# Designing a nanobody against a RelE/ParE family toxin

Phe6 sits on an exposed strand of the target, a type II toxin-antitoxin system RelE/ParE family toxin from Actinomycetes. With Tyr11 and Tyr14 it forms an aromatic patch, flanked by the acidic Glu18, Asp30 and Asp34.

Target sequence: MADVRFDSEPYVVYTELEKRVSSDLLAGIDDALDLLEEDPGDARVRRRSFRDGLWGIPVRDRIDDWLIVWEFHDTMPDAVVIRYLGTDPFA

Starting nanobody: QVQLVESGGGLVQPGGSLRLSCAASGITNITATMGWYRQAPGKQRELVARSLPDGSIIYADSVKGRFTISRDNDKSTVYLQMNSLKPEDTAVYYCNIRRFNIDTLQRYRSWGQGTQVTVSS

Modelled complex:
């Protein structure tokens, strides 16, 4: 189990998604974040690697692919931090 | 840990009404997104209604004008008033709460165990 914390920018993105009428995207993001909270060691939350310890979770959308980028917190051993949430800039 | 208990489900005839309740325990900060979802057999779980902290409310198109979400923050309870029920509304209904700690931006998300709603003549 890990605490899932957000940087300010991905937090704003997440809260804007909550305002959409219907979104399979938000459901997929929530499933990924729930899995990350349950086990940050799960391969499904480590599907991309950008540098040692910086991980990506792709989330499919109908039009654009989205990406969650996360890493372990510097000083809190049971916390992870969402560094980016948005459209996949590498797609 | 937040625990959610849904109630108010049951069997009703088409055109009938039900009121679902979801009581949350363990919440001391009421700045949360509260919502109702449903899942029919063989289908994916879908959004029914969402009540956001800023007072915004979102409904699925299939329930607009028939269902009303409301909340009583003093009781930490969210409600779903369901009117003009149709057989297509038959599903297990789940309550969901999502909130953030204001200082750390830590995300918390909880599901209830669900309550069955059956609309049949």
């Amino acid at each position: 189990m890990a605490d899932v914390r957000f940087d300010s920018e991905p937090y704003v993105v997440y809260t804007e998604l909550e305002k959409r009428v219907s979104s399979d995207l938000l459901a997929g993001i929530d499933d990924a974040l729930d899995l990350l909270e349950e086990d940050p060691g799960d391969a499904r939350v480590r599907r991309r690697s950008f540098r040692d310890g910086l991980w990506g979770i792709p989330v499919r959308d109908r039009i654009d692919d989205w990406l969650i980028v996360w890493e372990f917190h510097d000083t809190m051993p049971d916390a992870v931090v969402i560094r980016y949430l948005g459209t996949d800039p590498f797609a | 840990q937040v625990q959610l208990v849904e109630s108010g489900g049951g069997l009703v005839q088409p055109g009938g009404s039900l009121r679902l309740s979801c009581a949350a325990s363990g919440i001391t900060n009421i700045t949360a997104t509260m919502g109702w979802y449903r899942q029919a057999p063989g289908k994916q779980r879908e959004l029914v209604a969402r009540s956001l902290p800023d007072g915004s409310i979102i409904y699925a198109d299939s329930v607009k004008g028939r269902f009303t979400i409301s909340r009583d923050n003093d009781k930490s309870t969210v409600y779903l008033q369901m009117n003009s029920l149709k057989p297509e509304d038959t599903a297990v209904y789940y309550c969901n709460i999502r909130r953030f700690n204001i200082d750390t931006l830590q995300r918390y998300r909880s599901w209830g165990q669900g309550t069955q709603v059956t609309v049949s003549s």

The nanobody's CDR3 pairs with this strand, covers the aromatic patch and reaches the acids, while CDR1 and CDR2 meet the target between Glu18 and Val21. All structures and outcomes here are computed, so they are plausible predictions that no measurement has confirmed.

Numbering runs sequentially along each chain rather than by an antibody scheme. Mutations are always in the binder, and each candidate is compared with the parent sequence, the best design so far.

## 1. I58L/R107E

With I58L/R107E, predicted affinity falls sharply, and the model finds no reliable binding mode. In the parent, binder Arg107 forms salt bridges with target Asp30 and Asp34, hydrogen-bonds to Tyr14 and lies against Phe6 and Leu33. Glutamate would bring negative charge to those acids, making it a likelier cause than the conservative change at 58.

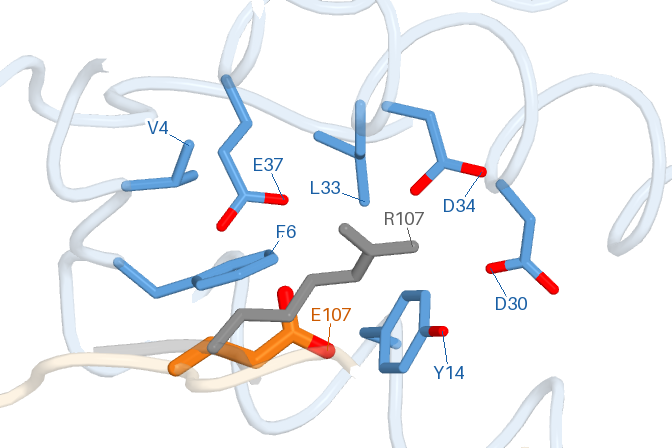
R107E near target Phe6, Tyr14, Asp30 and Asp34, with the old side chain gray, the new one orange and target residues blue. In every panel, a dashed line is a polar contact in that particular model; a bond that most other predictions lack is treated as absent in the text.

## 2. I58L

I58L alone leaves predicted affinity essentially unchanged, and the parent stays. Leucine rests against target Lys19, Arg20 and Val21 just as isoleucine does. This tolerance points to R107E as the source of the previous loss.

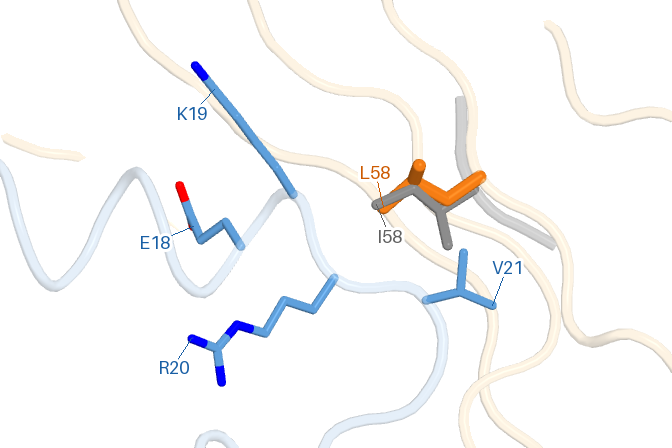
I58L beside target Lys19, Arg20 and Val21.

## 3. R50Y/L105M

Predicted affinity falls with R50Y/L105M. Binder Arg50 hydrogen-bonds to the backbone of target Glu18 and Arg20; tyrosine gives up both bonds and leans on Leu26, while binder Ile58 loses Lys19 and Val21. Met105 preserves leucine's contacts, so the disturbed CDR2 is the more visible explanation, though neither mutation is isolated.

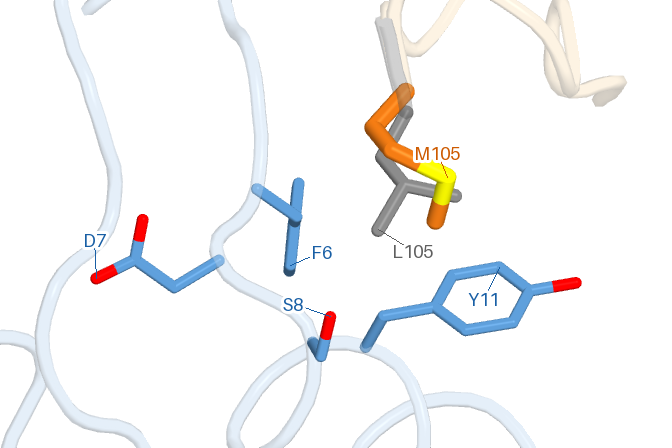
L105M beside target Phe6 and Tyr11.

## 4. T33L/T104V/L105E/R107L

The combination T33L/T104V/L105E/R107L makes predicted affinity fall steeply and yields no dependable complex. It removes the hydroxyl with which binder Thr33 bonds to target Glu18, puts an acid where Leu105 meets the aromatic patch, and deletes the charge of Arg107. Any of these could contribute.

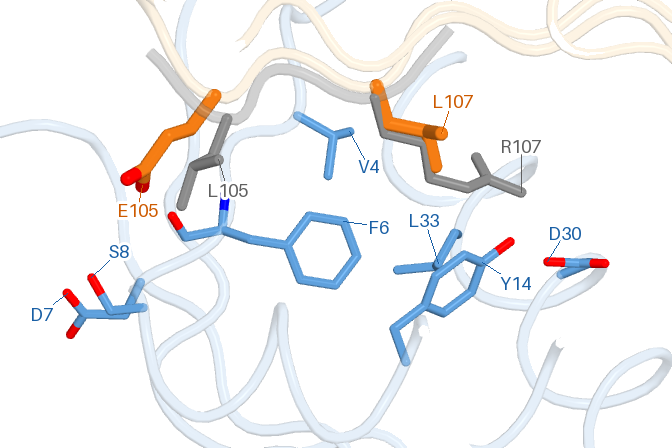
R107L and L105E near target Val4, Phe6, Tyr14 and Asp30.

## 5. L105V

L105V causes a large fall in predicted affinity. Valine retains leucine's backbone hydrogen bond to target Phe6 and still touches Phe6 and Tyr11; only the packing of binder Gln106 on target Arg5 disappears. These contacts hardly explain the size of the loss, but the shorter side chain may cover the rings less well.

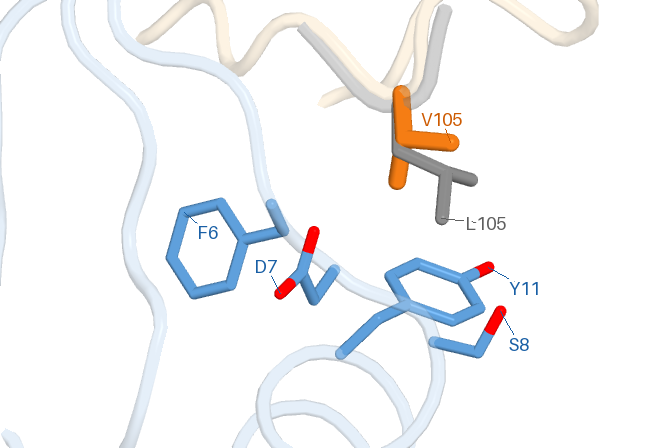
L105V beside target Phe6 and Tyr11.

## 6. T104K

Predicted affinity falls a long way with T104K. Binder Thr104 lies against target Arg5, and lysine keeps that contact while bringing two positive charges together. Repulsion probably outweighs the gains nearby, which include a salt bridge from binder Arg107 to target Glu37.

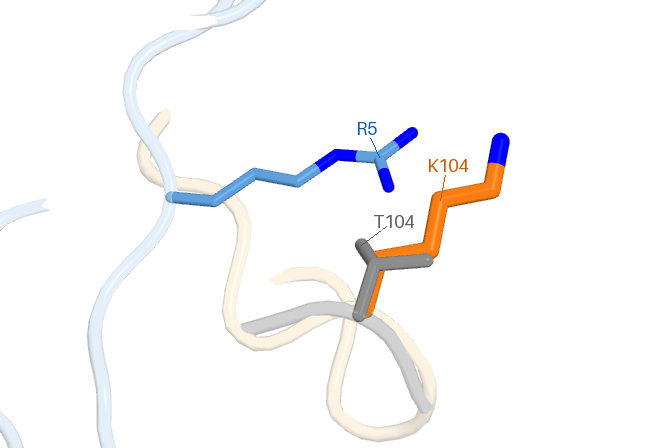
T104K next to target Arg5.

## 7. Q106I

With Q106I, predicted affinity rises, and this candidate becomes the parent sequence. Isoleucine loses glutamine's hydrogen bond to target Asp3 but still packs against Asp3 and Arg5. Its β-branched side chain favors strand geometry and may steady the pairing with the target. The gain comes even though binder Arg98 loses its hydrogen bond to target Tyr14, its packing on Glu18 and its salt bridge to Asp30.

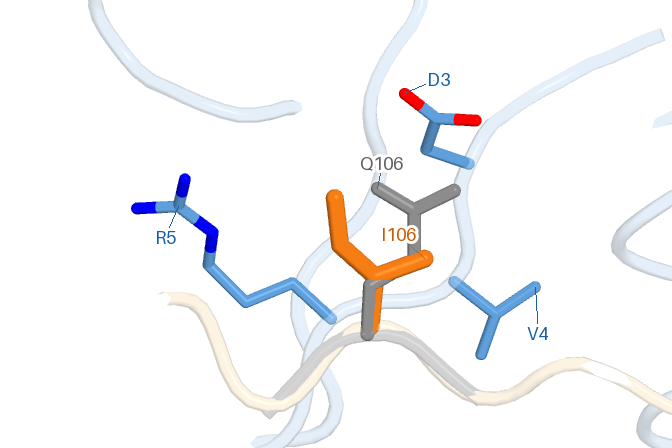
Q106I alongside target Asp3, Val4 and Arg5.

## 8. D54T/F100Q/I106G/R109G

For D54T/F100Q/I106G/R109G, predicted affinity falls drastically, and the binder's placement becomes uncertain. In the parent, binder Phe100 contacts all three rings of the target's aromatic patch, Ile106 covers the strand, and Arg109 pairs with target Asp30 and Asp34. A polar glutamine and two flexible glycines plausibly undermine CDR3, but their shares cannot be separated.

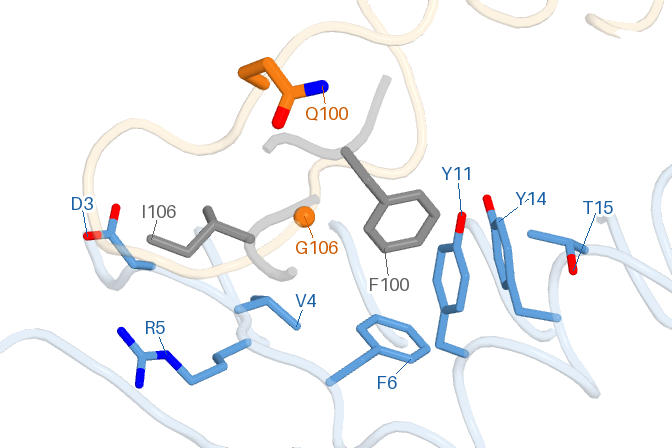
I106G and F100Q, laid onto the parent's pose, near target Asp3, Arg5, Phe6, Tyr11 and Tyr14.

## 9. T33A/R50K/R98N/F100Y

T33A/R50K/R98N/F100Y produces a steep fall in predicted affinity. Binder Ala33 no longer holds target Glu18, and Tyr100 gains a hydrogen bond to Glu18 but loses Phe6. Binder Lys50 keeps a bond to the Glu18 backbone, while Asn98 replaces arginine's salt bridge and packing with hydrogen bonds to target Tyr14 and Glu18. The new polar contacts apparently do not repay the lost packing.

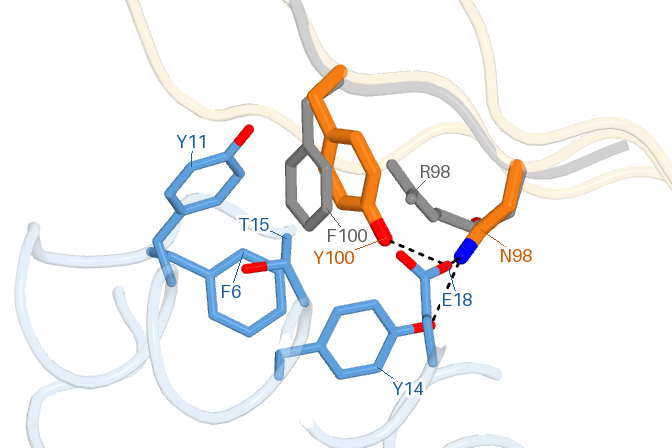
F100Y and R98N near target Phe6, Tyr11, Tyr14 and Glu18.

## 10. I58Y

Predicted affinity falls when the mutation is I58Y. Isoleucine touches target Lys19, Arg20 and Val21, whereas tyrosine touches only Val21. Since leucine is tolerated here, this spot seems to suit a medium aliphatic side chain better than a rigid ring.

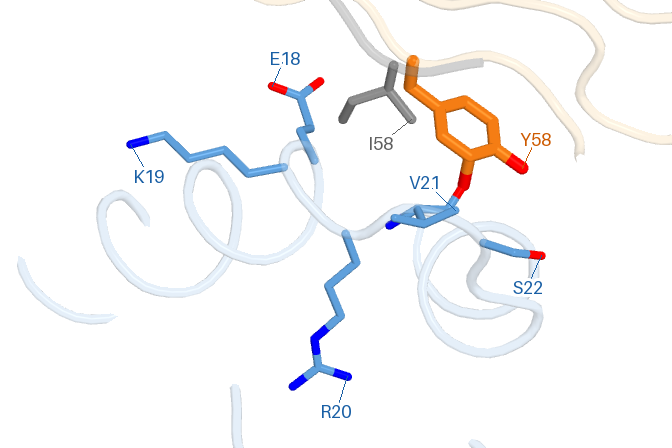
I58Y beside target Lys19, Arg20 and Val21.

## 11. L105V

On the parent carrying Ile106, L105V again makes predicted affinity fall sharply. The backbone bond survives, but valine now packs only against target Tyr11 and loses Phe6. Binder Arg98 recovers its earlier contacts without rescuing the design. Both backgrounds suggest that leucine's extra reach matters.

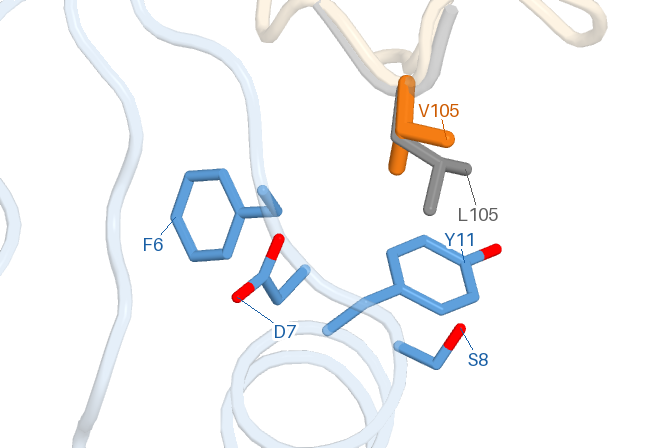
L105V near target Phe6, Ser8 and Tyr11.

## 12. T28I/I30S/I57L/I58L

Predicted affinity rises with T28I/I30S/I57L/I58L, and all four mutations enter the parent sequence. Binder positions 28, 30 and 57 make no lasting target contact before or after, and Leu58 keeps target Lys19 and Val21 while losing Arg20. The contacts do not explain the gain. I58L was neutral in an earlier background, so an indirect effect of the others on loop shape is possible.

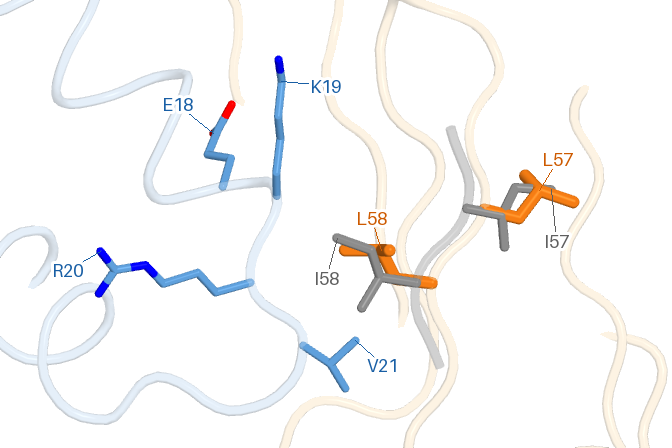
I58L and I57L near target Lys19, Arg20 and Val21.

## 13. R99S/D103E/I106G/R109E

With R99S/D103E/I106G/R109E, predicted affinity falls. Binder Gly106 only grazes the strand that isoleucine packed against, and Glu109 replaces the salt bridges to target Asp30 and Asp34 with like charges. Either could account for the loss. Positions 99 and 103 remain without steady target contacts.

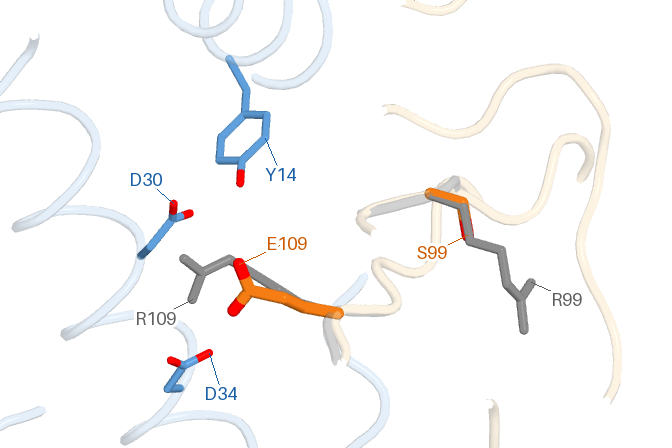
R109E and R99S, shown with target Tyr14, Asp30 and Asp34.

## 14. L52I/Y59R/T104I/L105R

L52I/Y59R/T104I/L105R brings a fall in predicted affinity. Binder Ile52 and Arg59 make the same contacts as their predecessors, and Ile104 adds a backbone hydrogen bond to target Arg5. Binder Arg105 still lies on target Phe6 and Tyr11 and reaches Ser8, but it carries positive charge toward Arg5. That echoes T104K and is a plausible, unproven cause.

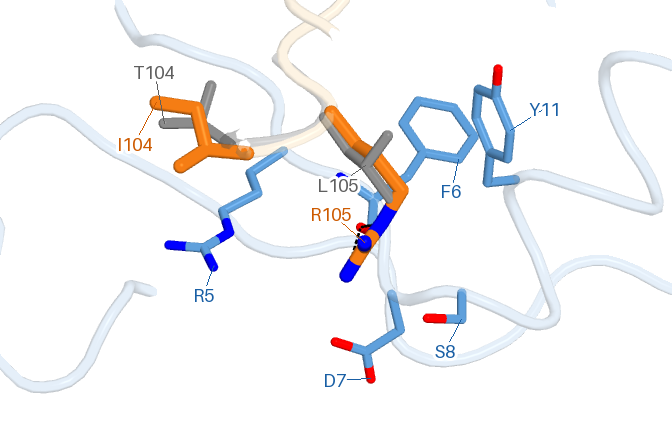
L105R and T104I beside target Arg5, Phe6, Ser8 and Tyr11.

## 15. N101Y/R109N

Predicted affinity falls for N101Y/R109N. Binder Asn109 exchanges arginine's salt bridges to target Asp30 and Asp34 for a hydrogen bond to Asp34, while binder Arg98 regains Asp30. Position 101 has no steady target contact as either residue. The lost bridges are conspicuous, but this pair alone cannot establish the cause.

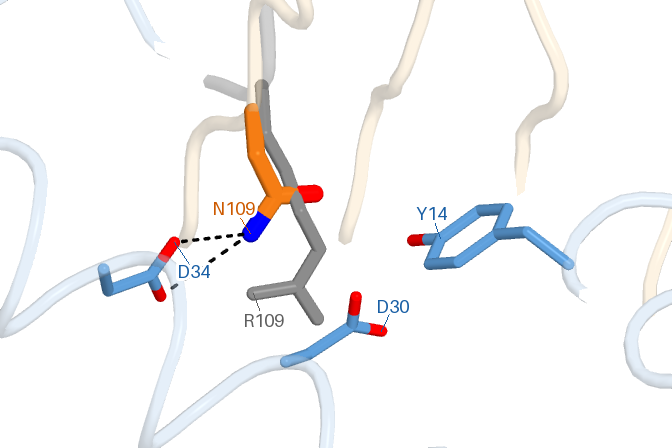
R109N near target Asp30 and Asp34.

## 16. R98D

Under R98D, predicted affinity falls. Binder Arg98 packs against target Tyr14 and forms a salt bridge with Glu18. Aspartate keeps the packing and hydrogen-bonds to Tyr14, but sits close to the target's Glu18 and Asp30. Repulsion from these acids is the likely penalty.

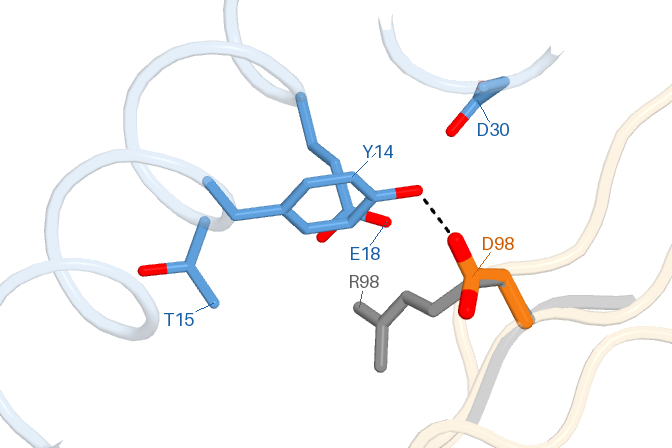
R98D among target Tyr14, Glu18 and Asp30.

## 17. R109N

R109N by itself holds predicted affinity about level, so the parent is retained. Binder Asn109 again hydrogen-bonds to target Asp34, and Arg98 again reaches Asp30, perhaps compensating for the missing bridges. The loss in candidate 15 therefore appears to depend on N101Y, possibly through the shape of CDR3.

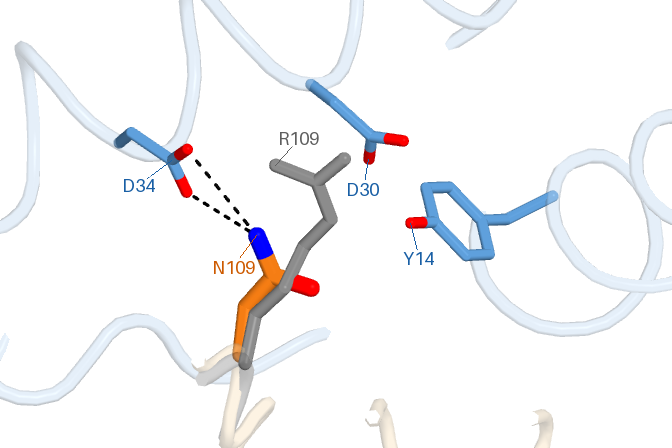
R109N shown with target Tyr14, Asp30 and Asp34.

## 18. R98V/R99A

With R98V/R99A, predicted affinity rises, and both mutations are kept. Binder Val98 packs against target Tyr14 without arginine's salt bridge to Glu18, and binder Arg107 loses its hydrogen bond to Tyr14. Position 99 has no steady target contact before or after. A compact nonpolar residue may suit Tyr14 while avoiding the repulsion aspartate meets, although R99A could also contribute.

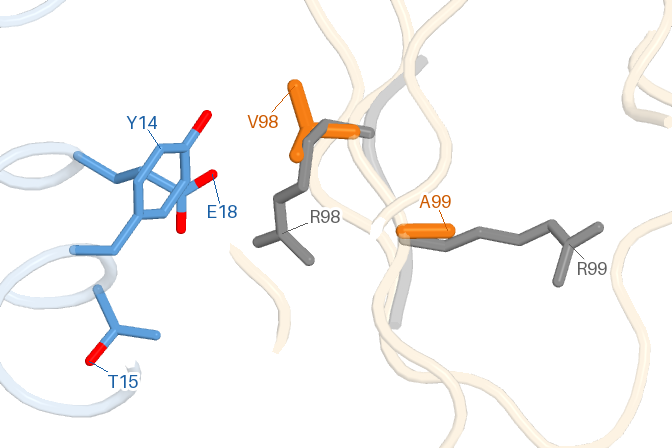
R98V and R99A, shown with target Tyr14, Thr15 and Glu18.

## The resulting design

The best design overall is candidate 18, which carries T28I/I30S/I57L/I58L/R98V/R99A/Q106I. Its predicted affinity is far above that of the starting nanobody, and its interface is modelled with confidence.

Final sequence: QVQLVESGGGLVQPGGSLRLSCAASGIINSTATMGWYRQAPGKQRELVARSLPDGSLLYADSVKGRFTISRDNDKSTVYLQMNSLKPEDTAVYYCNIVAFNIDTLIRYRSWGQGTQVTVSS

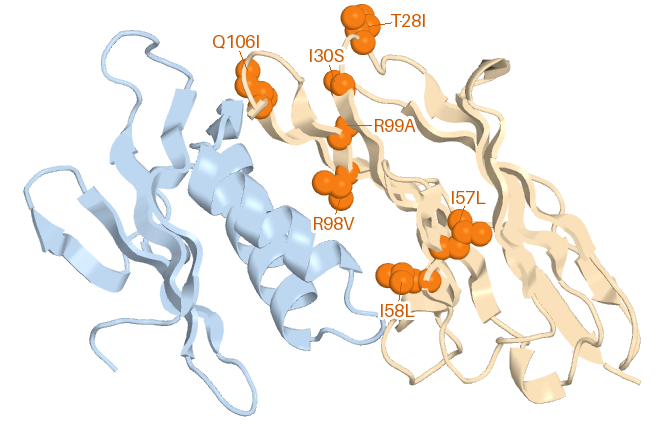
The final complex, with the target pale blue, the binder pale orange and side chains that differ from the start as orange spheres.

## What this target wants from a binder

The predictions favor a CDR3 that pairs with the target's strand, through backbone bonds from binder 105 to target Phe6 and from binder 107 to target Val4. Nonpolar side chains surround this pairing: Leu105 and Phe100 on the aromatic patch, Ile106 along the strand, and Val98 against target Tyr14. The evidence is most direct for Leu105 and Ile106, where single mutations were tested.

Positive charge is favored at binder 107, facing target Asp30 and Asp34. Arg109 bridges the same acids, but asparagine serves about as well when Arg98 is present. At the other end of the site, the favored designs keep binder Thr33 and Arg50 as hydrogen-bond donors to target Glu18 and the neighboring backbone, with Leu52 and either leucine or isoleucine at 58 for packing.

The predictions argue against acids at binder 98, 107 and probably 109, positive charge near target Arg5, valine at 105 and tyrosine at 58. They favor close nonpolar packing and compatible charges, even when a hydrogen bond or salt bridge is given up along the way.